# Shaping a nanobody against CheX

A proline, the middle one of three clustered in a surface loop, marks this site on the chemotaxis phosphatase CheX from Granulicella. A neighbouring helix and strand complete the surface.

Target sequence: MTLTDLATPENLEAQIAVATQAFAILAGMEVFPSPPNHAADDDQAAISARIQYMGESQGSLRIECSPSIAFTFTHLVMGVETPGAFNSDVGDAVGELINTIGGNLKGLLSCDTRIDTPEVFAKASEMEVMAPHMQLSCLHFDSAFGAFRLVLSTDFKKDVRGRRVREKKA

Starting nanobody: QVQLAESGGGLVQPGGSLRLSCSASGGTDDLYYYGWYRQAPGKQRELVASIYLLKKPETNYADSVKGRFTISRDNVEKRVYLEMNNLKPEDTAVYYCNALDPLNEYWGQGTQVTVSS

Structure prediction before any mutation:
């Protein structure tokens, strides 16, 4: 299926399942889909990671975590004391998380799709805006330790007449 | 753009019943979640009831309304209902319809429910 297909309502259960299984398998942590939490929403403090899809599927997947869930996840995955601030252990743990989610979603895409090395940022605001892209889905999750969101995007180029066309890679 | 409109609010005596309705228009085919939230004066907005419209629909309720309120969906008319029974003064609030598609969150303008003698 395509990145666009993966973001349809009928396939959102696949994204939800992959995300929840990744937290369960890697950390033994229960997470569940939820609406956005407006009372506790703090995008400025979110720890973020993304991976790129290349080949027949062109786009990205990113996760944006509250610090509390990211630090607790790091403690559970790596066996270190729960971090009090972003550090290399958090970067490694959250990088493994997005790589696991992104890799499992890749398995639902075309066989010629590849993923790049994860990028991890101490704050969502430090993530550079990618070249022209379109967000396809933004799923929100909650847990006993905090919240996160999972954002799927596709890369598009427009022709000289402004029509949307699929970018082809060499 | 999706637009949500609530109706059915009003004044009711304790122990009474009301049925709230939320109608959705404008690109509604991708909606997979509806929620009813409420906000009393001086309090934060809180989830009352929700329904996920995935392959296995799931409903959730705040503890304070379990057994008294029922969320339901009319898929043909694209409406979501909140049936409220055995209403109490603490149920007095503005009630908001909320919906999600894969990209966006939508809110209605709210409908007032007042439970008073």
């Amino acid at each position: 299926m395509t990145l666009t297909d993966l973001a349809t309502p009928e396939n959102l259960e696949a994204q939800i399942a992959v995300a929840t299984q990744a937290f369960a398998i890697l950390a033994g942590m229960e997470v569940f889909p939820s609406p956005p939490n407006h009372a506790a929403d703090d995008d400025q403090a979110a720890i973020s990671a993304r991976i790129q899809y290349m080949g027949e599927s062109q786009g990205s997947l990113r996760i944006e975590c509250s610090p509390s869930i990211a630090f607790t996840f790091t403690h559970l995955v790596m066996g270190v004391e729960t971090p009090g601030a972003f550090n290399s252990d958090v970067g490694d743990a959250v990088g493994e998380l997005i790589n696991t989610i992104g890799g499992n979603l890749k398995g639902l895409l075309s066989c010629d799709t590849r993923i790049d090395t994860p990028e991890v940022f101490a704050k969502a605001s430090e993530m550079e805006v990618m070249a022209p892209h379109m967000q396809l889905s933004c799923l929100h999750f909650d847990s006993a330790f905090g919240a996160f969101r999972l954002v799927l995007s596709t890369d598009f180029k427009k022709d000289v007449r402004g029509r949307r066309v699929r970018e082809k890679k060499a | 753009q999706v637009q949500l409109a609530e109706s059915g609010g009003g004044l009711v005596q304790p122990g009474g019943s009301l049925r709230l309705s939320c109608s959705a228009s404008g690109g509604t085919d991708d909606l997979y979640y509806y929620g009813w939230y409420r906000q009393a004066p001086g309090k934060q907005r809180e989830l009352v009831a929700s329904i996920y419209l995935l392959k296995k629909p799931e409903t959730n309720y705040a503890d304070s309304v379990k057994g008294r309120f029922t969320i339901s969906r009319d898929n043909v008319e694209k409406r979501v209902y909140l049936e409220m029974n055995n209403l109490k003064p603490e149920d007095t609030a503005v009630y908001y319809c909320n919906a999600l598609d894969p990209l966006n969150e939508y809110w209605g303008q709210g409908t007032q429910v007042t439970v008073s003698s």

All structures and outcomes here are computed predictions, untested by experiment. Residues are numbered sequentially along each chain, without an antibody numbering scheme.

Initially, the binder's CDR1 and CDR2 meet the target's helix (Pro9, Leu12, Glu13) and proline-rich loop (Pro33 to His38), while CDR3 spans that loop and the strand (Gln135 to His140). Each mutant is compared with the parent sequence, meaning the best design so far.

## CDR3 between strand and loop

What does Pro102Arg do in CDR3? It is expected to hurt. Pro102 rests against the target's Leu12 and Ser137 and shares a backbone hydrogen bond with Cys138, whereas the mutant cannot be placed reliably. Losing proline's rigidity may loosen CDR3 in this setting.

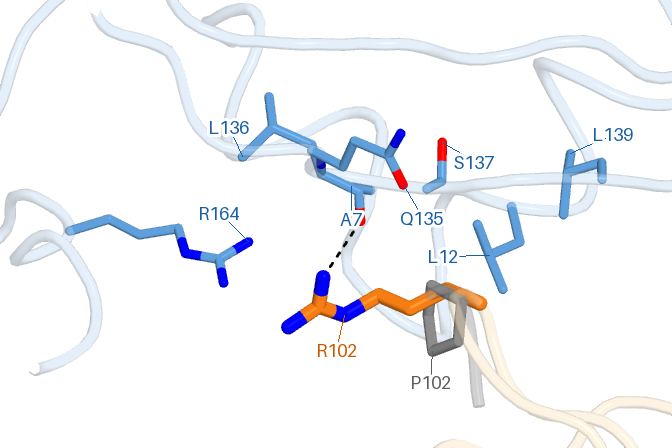
Pro102Arg, with the old side chain gray, the new one orange, and target residues including Leu12 and Ser137 blue. These views use one predicted model apiece and draw its polar contacts as dashes; the discussion ignores those that don't recur across predictions.

What if Pro102Arg comes with Glu105Tyr? The pair is expected to help, and both enter the parent sequence. Arg102 keeps the contacts with target Leu12 and Cys138 and hydrogen-bonds to the backbone of Leu136. Glu105 touched target Pro36 and hydrogen-bonded to His38; Tyr105 lies against Pro35, Pro36 and His140. The binder shifts, bringing its Tyr33 against target Pro33 and its Tyr37 to Ser34 and Asn37.

Since arginine alone hurt, the tyrosine makes the difference here, probably because aromatic rings stack well on prolines.

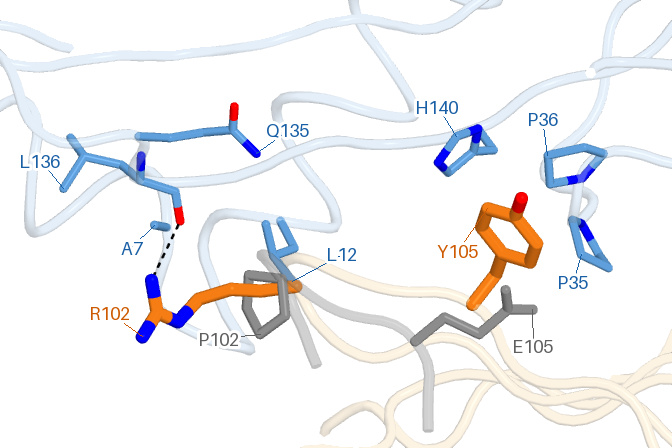
Pro102Arg and Glu105Tyr with target Leu12, Pro35, Pro36, Leu136 and His140.

How does Arg102Tyr fare? This substitution is expected to hurt badly. Arginine's contacts with the target's helix and strand give way to no dependable arrangement, perhaps because a rigid ring fits poorly between them.

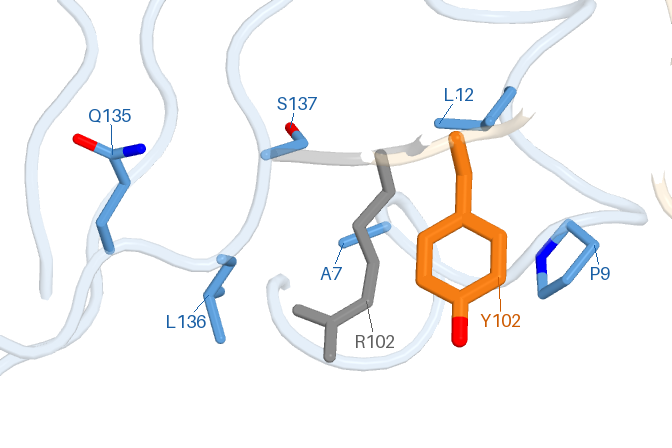
Arg102Tyr beside target Leu12, Leu136 and Ser137.

## Around the proline-rich loop

What follows from Tyr33Phe in CDR1? Little change is expected, and the parent sequence keeps tyrosine. Tyr33 touches target Pro33 and Pro35 and hydrogen-bonds to the Pro33 backbone. Phenylalanine loses that bond but sits against Pro33 and Ser34, suggesting that the ring matters more than the hydroxyl.

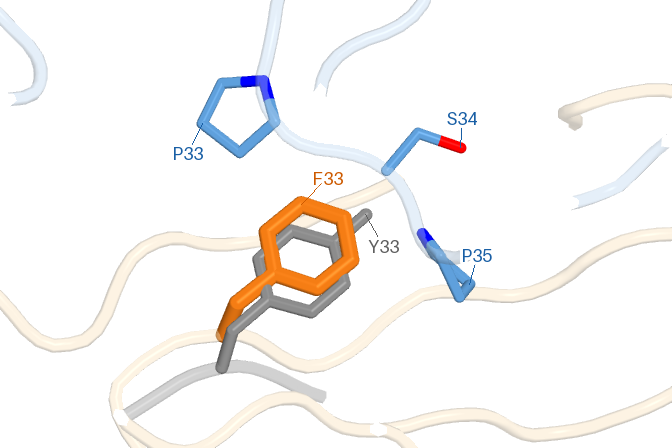
Tyr33Phe with target Pro33, Ser34 and Pro35.

And Tyr52Trp in CDR2, combined with Tyr105Phe? Together they are expected to hurt. Trp52 still meets target Pro33, but Phe105 retains only Pro36, losing Pro35 and His140. That reduced coverage may be the cost, although neither substitution is tested alone.

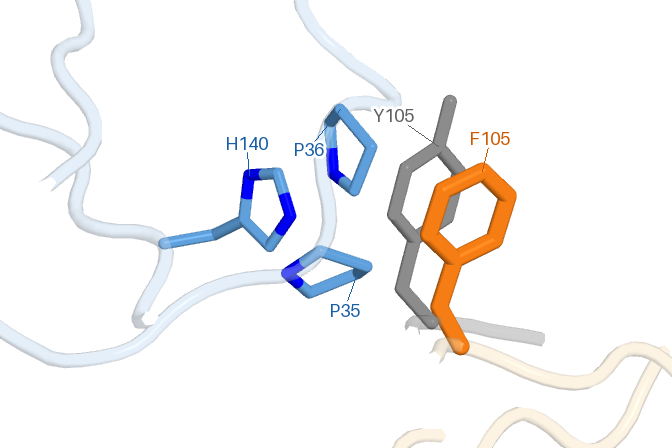
Tyr105Phe with target Pro35, Pro36 and His140.

## Along CDR3 and its neighbours

Does Leu103Lys change the picture? It is expected neither to help nor to hurt, and is not kept. Leu103 lies on target Gln135 and Ser137, while lysine only grazes Glu13 and Ile16 in a differently docked binder. A similar outcome can therefore conceal a different interface.

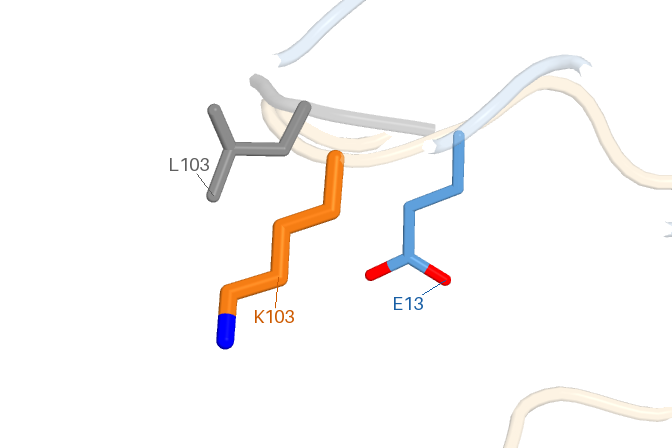
Leu103Lys near target Glu13, with the old binder overlaid on the new pose.

What comes of Tyr105Arg? The change is expected to hurt. The ring's contacts with target Pro35, Pro36 and His140 vanish as the binder docks differently. Arg105 forms a salt bridge with target Asp159 and backbone hydrogen bonds with Lys158 and Val160, which apparently do not make up for the loss.

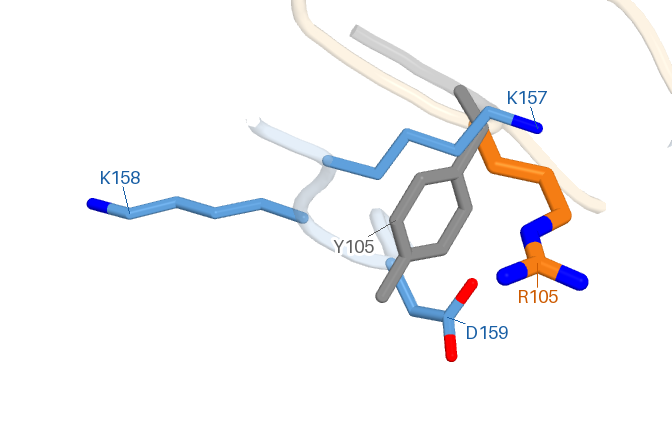
Tyr105Arg near target Lys158 and Asp159, with the old binder overlaid on the new pose.

How do Leu100Asn and Arg102Tyr behave together? They are expected to hurt severely. Leu100 normally covers target Ser34 and Pro35 while Arg102 holds the strand, but this mutant has no convincing placement. Arg102Tyr is very damaging alone, so the asparagine's share is unknown.

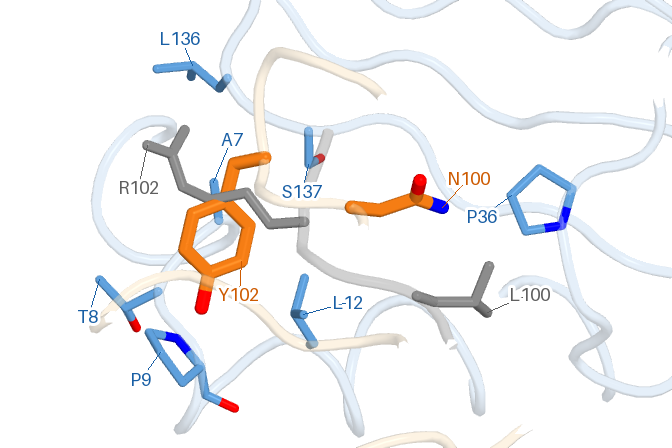
Leu100Asn and Arg102Tyr with target Leu12, Pro36, Leu136 and Ser137.

What about Arg102Trp? Tryptophan is expected to hurt greatly. With no reliable complex, neither the contact with target Leu12 nor the bonds to Leu136 and Cys138 can be traced. As with tyrosine, a bulky ring may obstruct the backbone pairing.

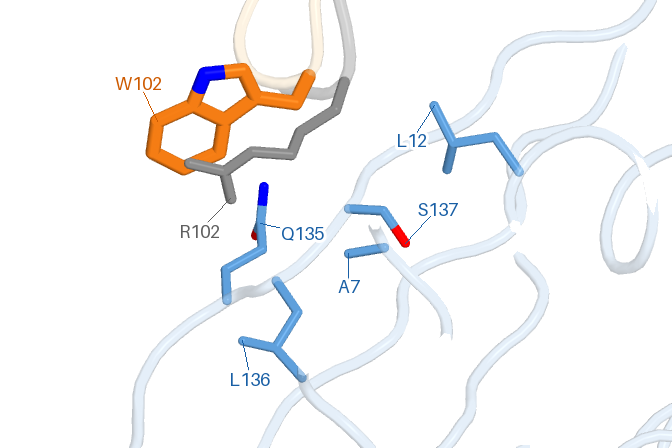
Arg102Trp overlaid on the earlier design's pose, beside target Leu12, Leu136 and Ser137.

Where does Leu100Phe lead? It is expected to hurt a great deal. Leucine fits against target Ser34 and Pro35, whereas the mutant's position is uncertain. This lone substitution suggests that there is too little room here for a ring, even beside a proline.

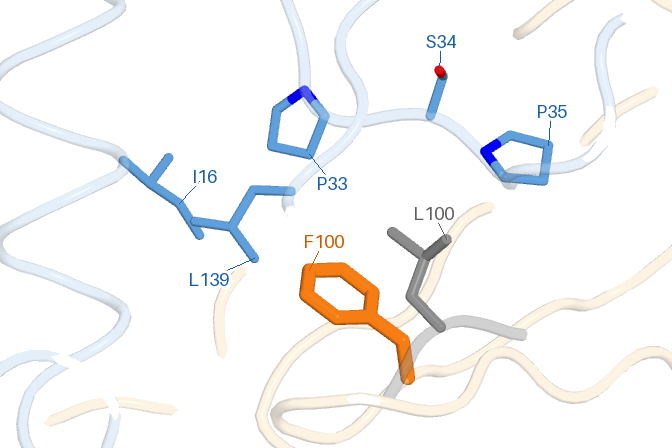
Leu100Phe among target Ile16, Ser34, Pro35 and Leu139.

What happens with Tyr32Phe plus Leu100Ile? The combination is expected to hurt sharply. In the parent sequence, Tyr32 covers the target's hydrophobic Leu12, Ile16 and Leu139, and Leu100 meets the loop. The mutant yields no trustworthy complex, which could reflect the missing hydroxyl, isoleucine's branching near the backbone, or both.

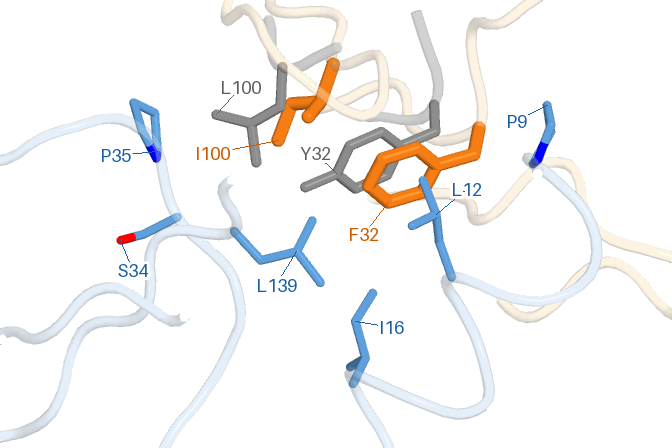
Tyr32Phe and Leu100Ile with target Leu12, Ile16, Pro35 and Leu139.

And Tyr33Lys with Leu103Trp? These too are expected to hurt badly, leaving the docking unresolved. Lysine removes a ring from target Pro33 and Pro35, and tryptophan adds bulk where leucine met Gln135 and Ser137. Either could be responsible.

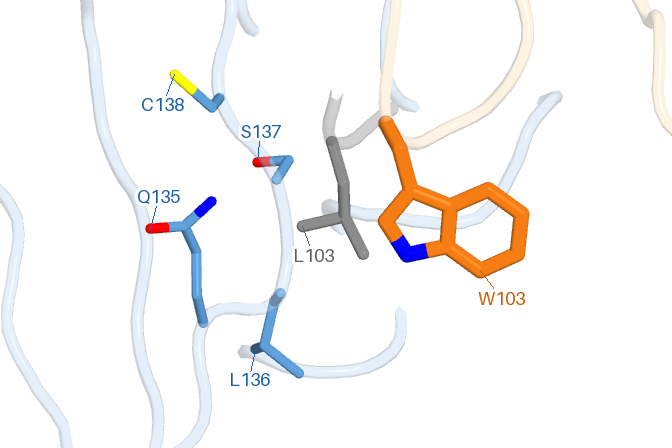
Leu103Trp beside target Gln135, Leu136, Ser137 and Cys138.

What is the effect of Arg102Ser? It is expected to make little difference, so arginine stays. Serine loses the hydrogen bond to target Leu136 but preserves the Leu12 contact and the backbone pairing with Cys138. Arginine's charge and reach thus seem dispensable.

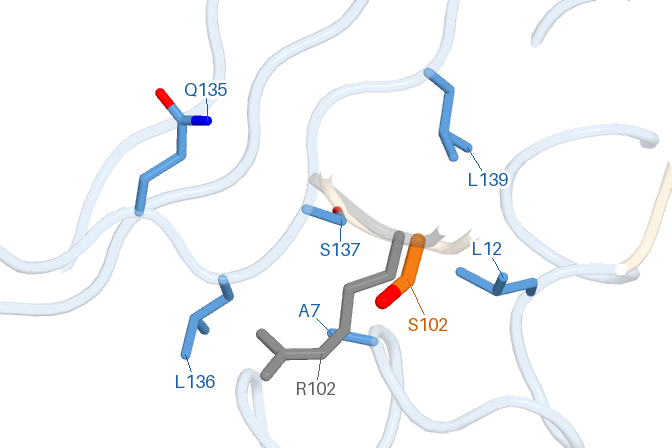
Arg102Ser with target Leu12, Leu136 and Ser137.

How does Tyr52Phe fare alongside Tyr105His? The pair is expected to hurt heavily. Both tyrosines lay on the target's prolines, Tyr52 on Pro33 and Tyr105 on Pro35 and Pro36, and the mutant cannot be positioned with confidence. Histidine's smaller, more polar ring is a plausible cause, but the effects cannot be separated.

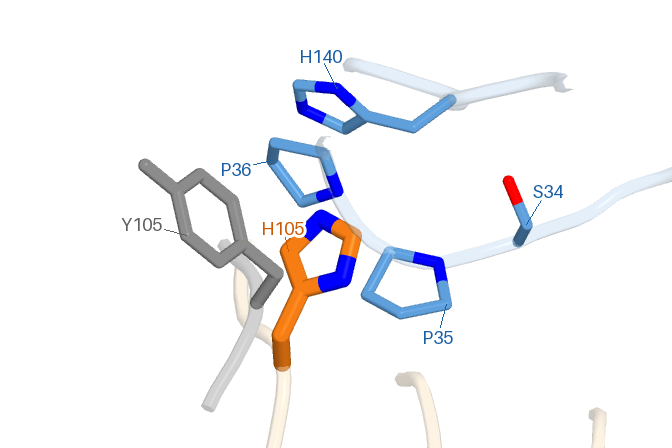
Tyr105His with target Pro35, Pro36 and His140.

## CDR1 and CDR2 at the helix and loop

What does Asp30Tyr do in CDR1? It is expected to help greatly, and joins the parent sequence. Asp30 had no lasting target contact by this stage, whereas Tyr30 settles on Pro9 in the target's helix. A broad ring probably suits that nonpolar surface better than a short, charged side chain.

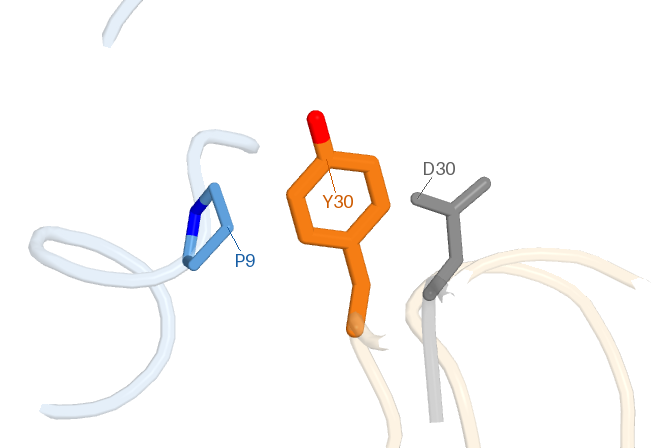
Asp30Tyr beside target Pro9.

What if Tyr30Phe and Tyr33Phe are made together? Removing both hydroxyls is expected to hurt. Phe30 still meets target Pro9, Phe33 keeps Pro33 and Pro35 but loses Ser34, and the binder's Arg102 gains target Ala7. Tyr33Phe was neutral in an earlier parent sequence, which tentatively points to position 30, but the contacts offer no clear explanation.

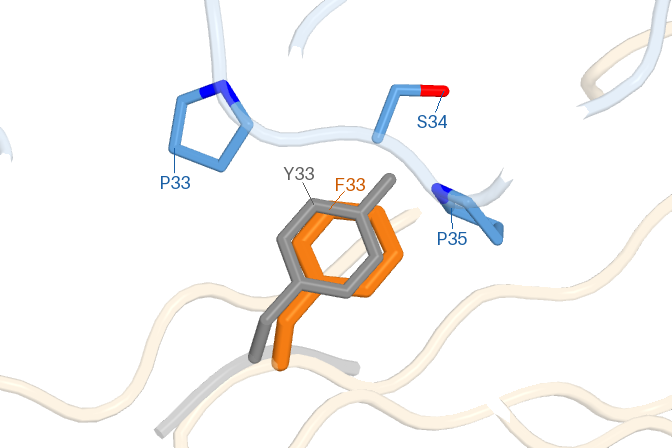
Tyr33Phe beside target Pro33, Ser34 and Pro35.

How does Tyr52Leu turn out? Leucine is expected to help, and is carried forward. It touches target Pro33 as tyrosine did, while the binder's Leu100 now also reaches Pro33 and its Trp107 hydrogen-bonds to the backbone of target Pro36. The smaller side chain may let the loop sit closer.

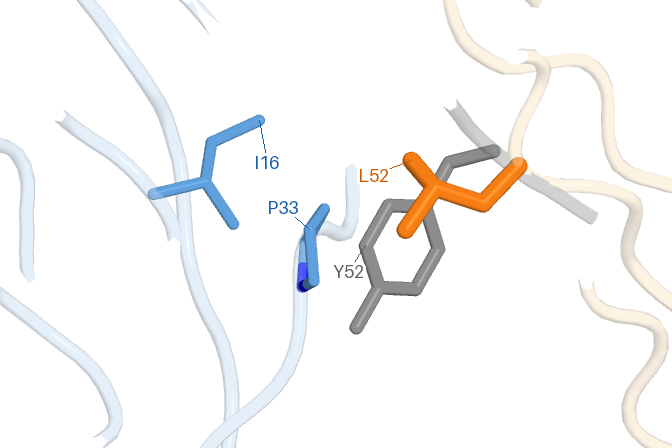
Tyr52Leu with target Ile16 and Pro33.

What results from Tyr33Arg? It is expected to hurt severely. Tyr33 spans target Pro33, Ser34 and Pro35, while the mutant lacks a credible docking. A flexible, charged chain is probably a poor replacement for a ring on these prolines.

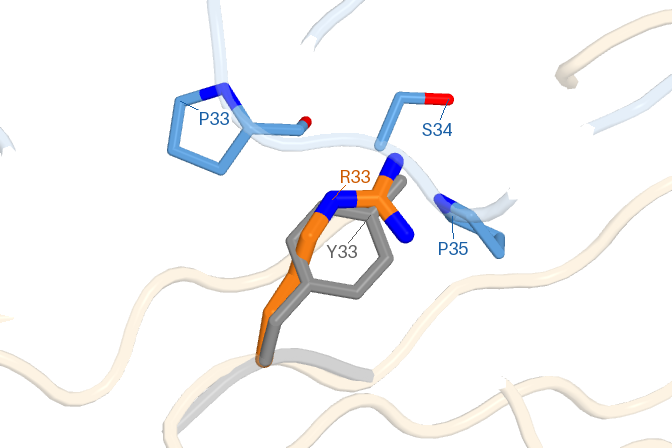
Tyr33Arg overlaid on the earlier design's pose, with target Pro33, Ser34 and Pro35.

## The whole interface

The best design carries Asp30Tyr, Tyr52Leu, Pro102Arg and Glu105Tyr. Together they are expected to help greatly relative to the start, and the interface is predicted with confidence.

Final sequence: QVQLAESGGGLVQPGGSLRLSCSASGGTDYLYYYGWYRQAPGKQRELVASILLLKKPETNYADSVKGRFTISRDNVEKRVYLEMNNLKPEDTAVYYCNALDRLNYYWGQGTQVTVSS

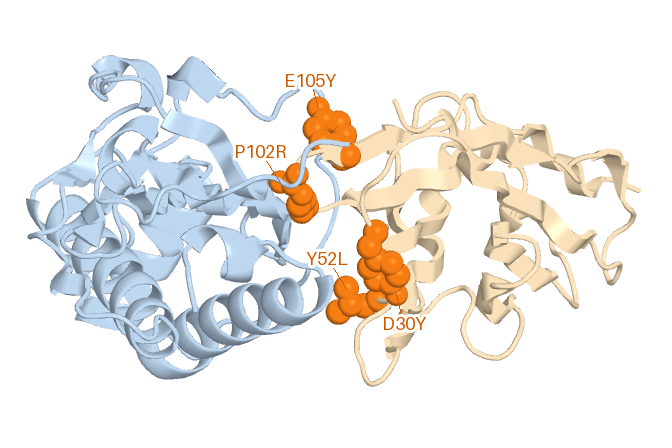
The final complex, with the target pale blue, the binder pale orange, and side chains that differ from the start as orange spheres.

The predictions favor a binder that covers the target's prolines: tyrosine at position 30 against Pro9, an aromatic ring at 33 against Pro33 and Pro35, and tyrosine at 105 against Pro35, Pro36 and His140. At binder positions 52 and 100 they favor leucine, so a nearby proline does not always call for a ring.

Along the target's strand, they favor backbone pairing between Cys138 and binder position 102, where arginine or serine serves once Tyr105 is present. The binder's Tyr32, on the hydrophobic patch, is best retained, though it is never changed alone. Its framework residues Tyr37, Arg45 and Trp107 add hydrogen bonds to the target's loop, but their importance is untested.

The predictions argue against bulky rings at binder positions 100 and 102, arginine at 33 or 105, and removing the hydroxyls at 30 and 33 together.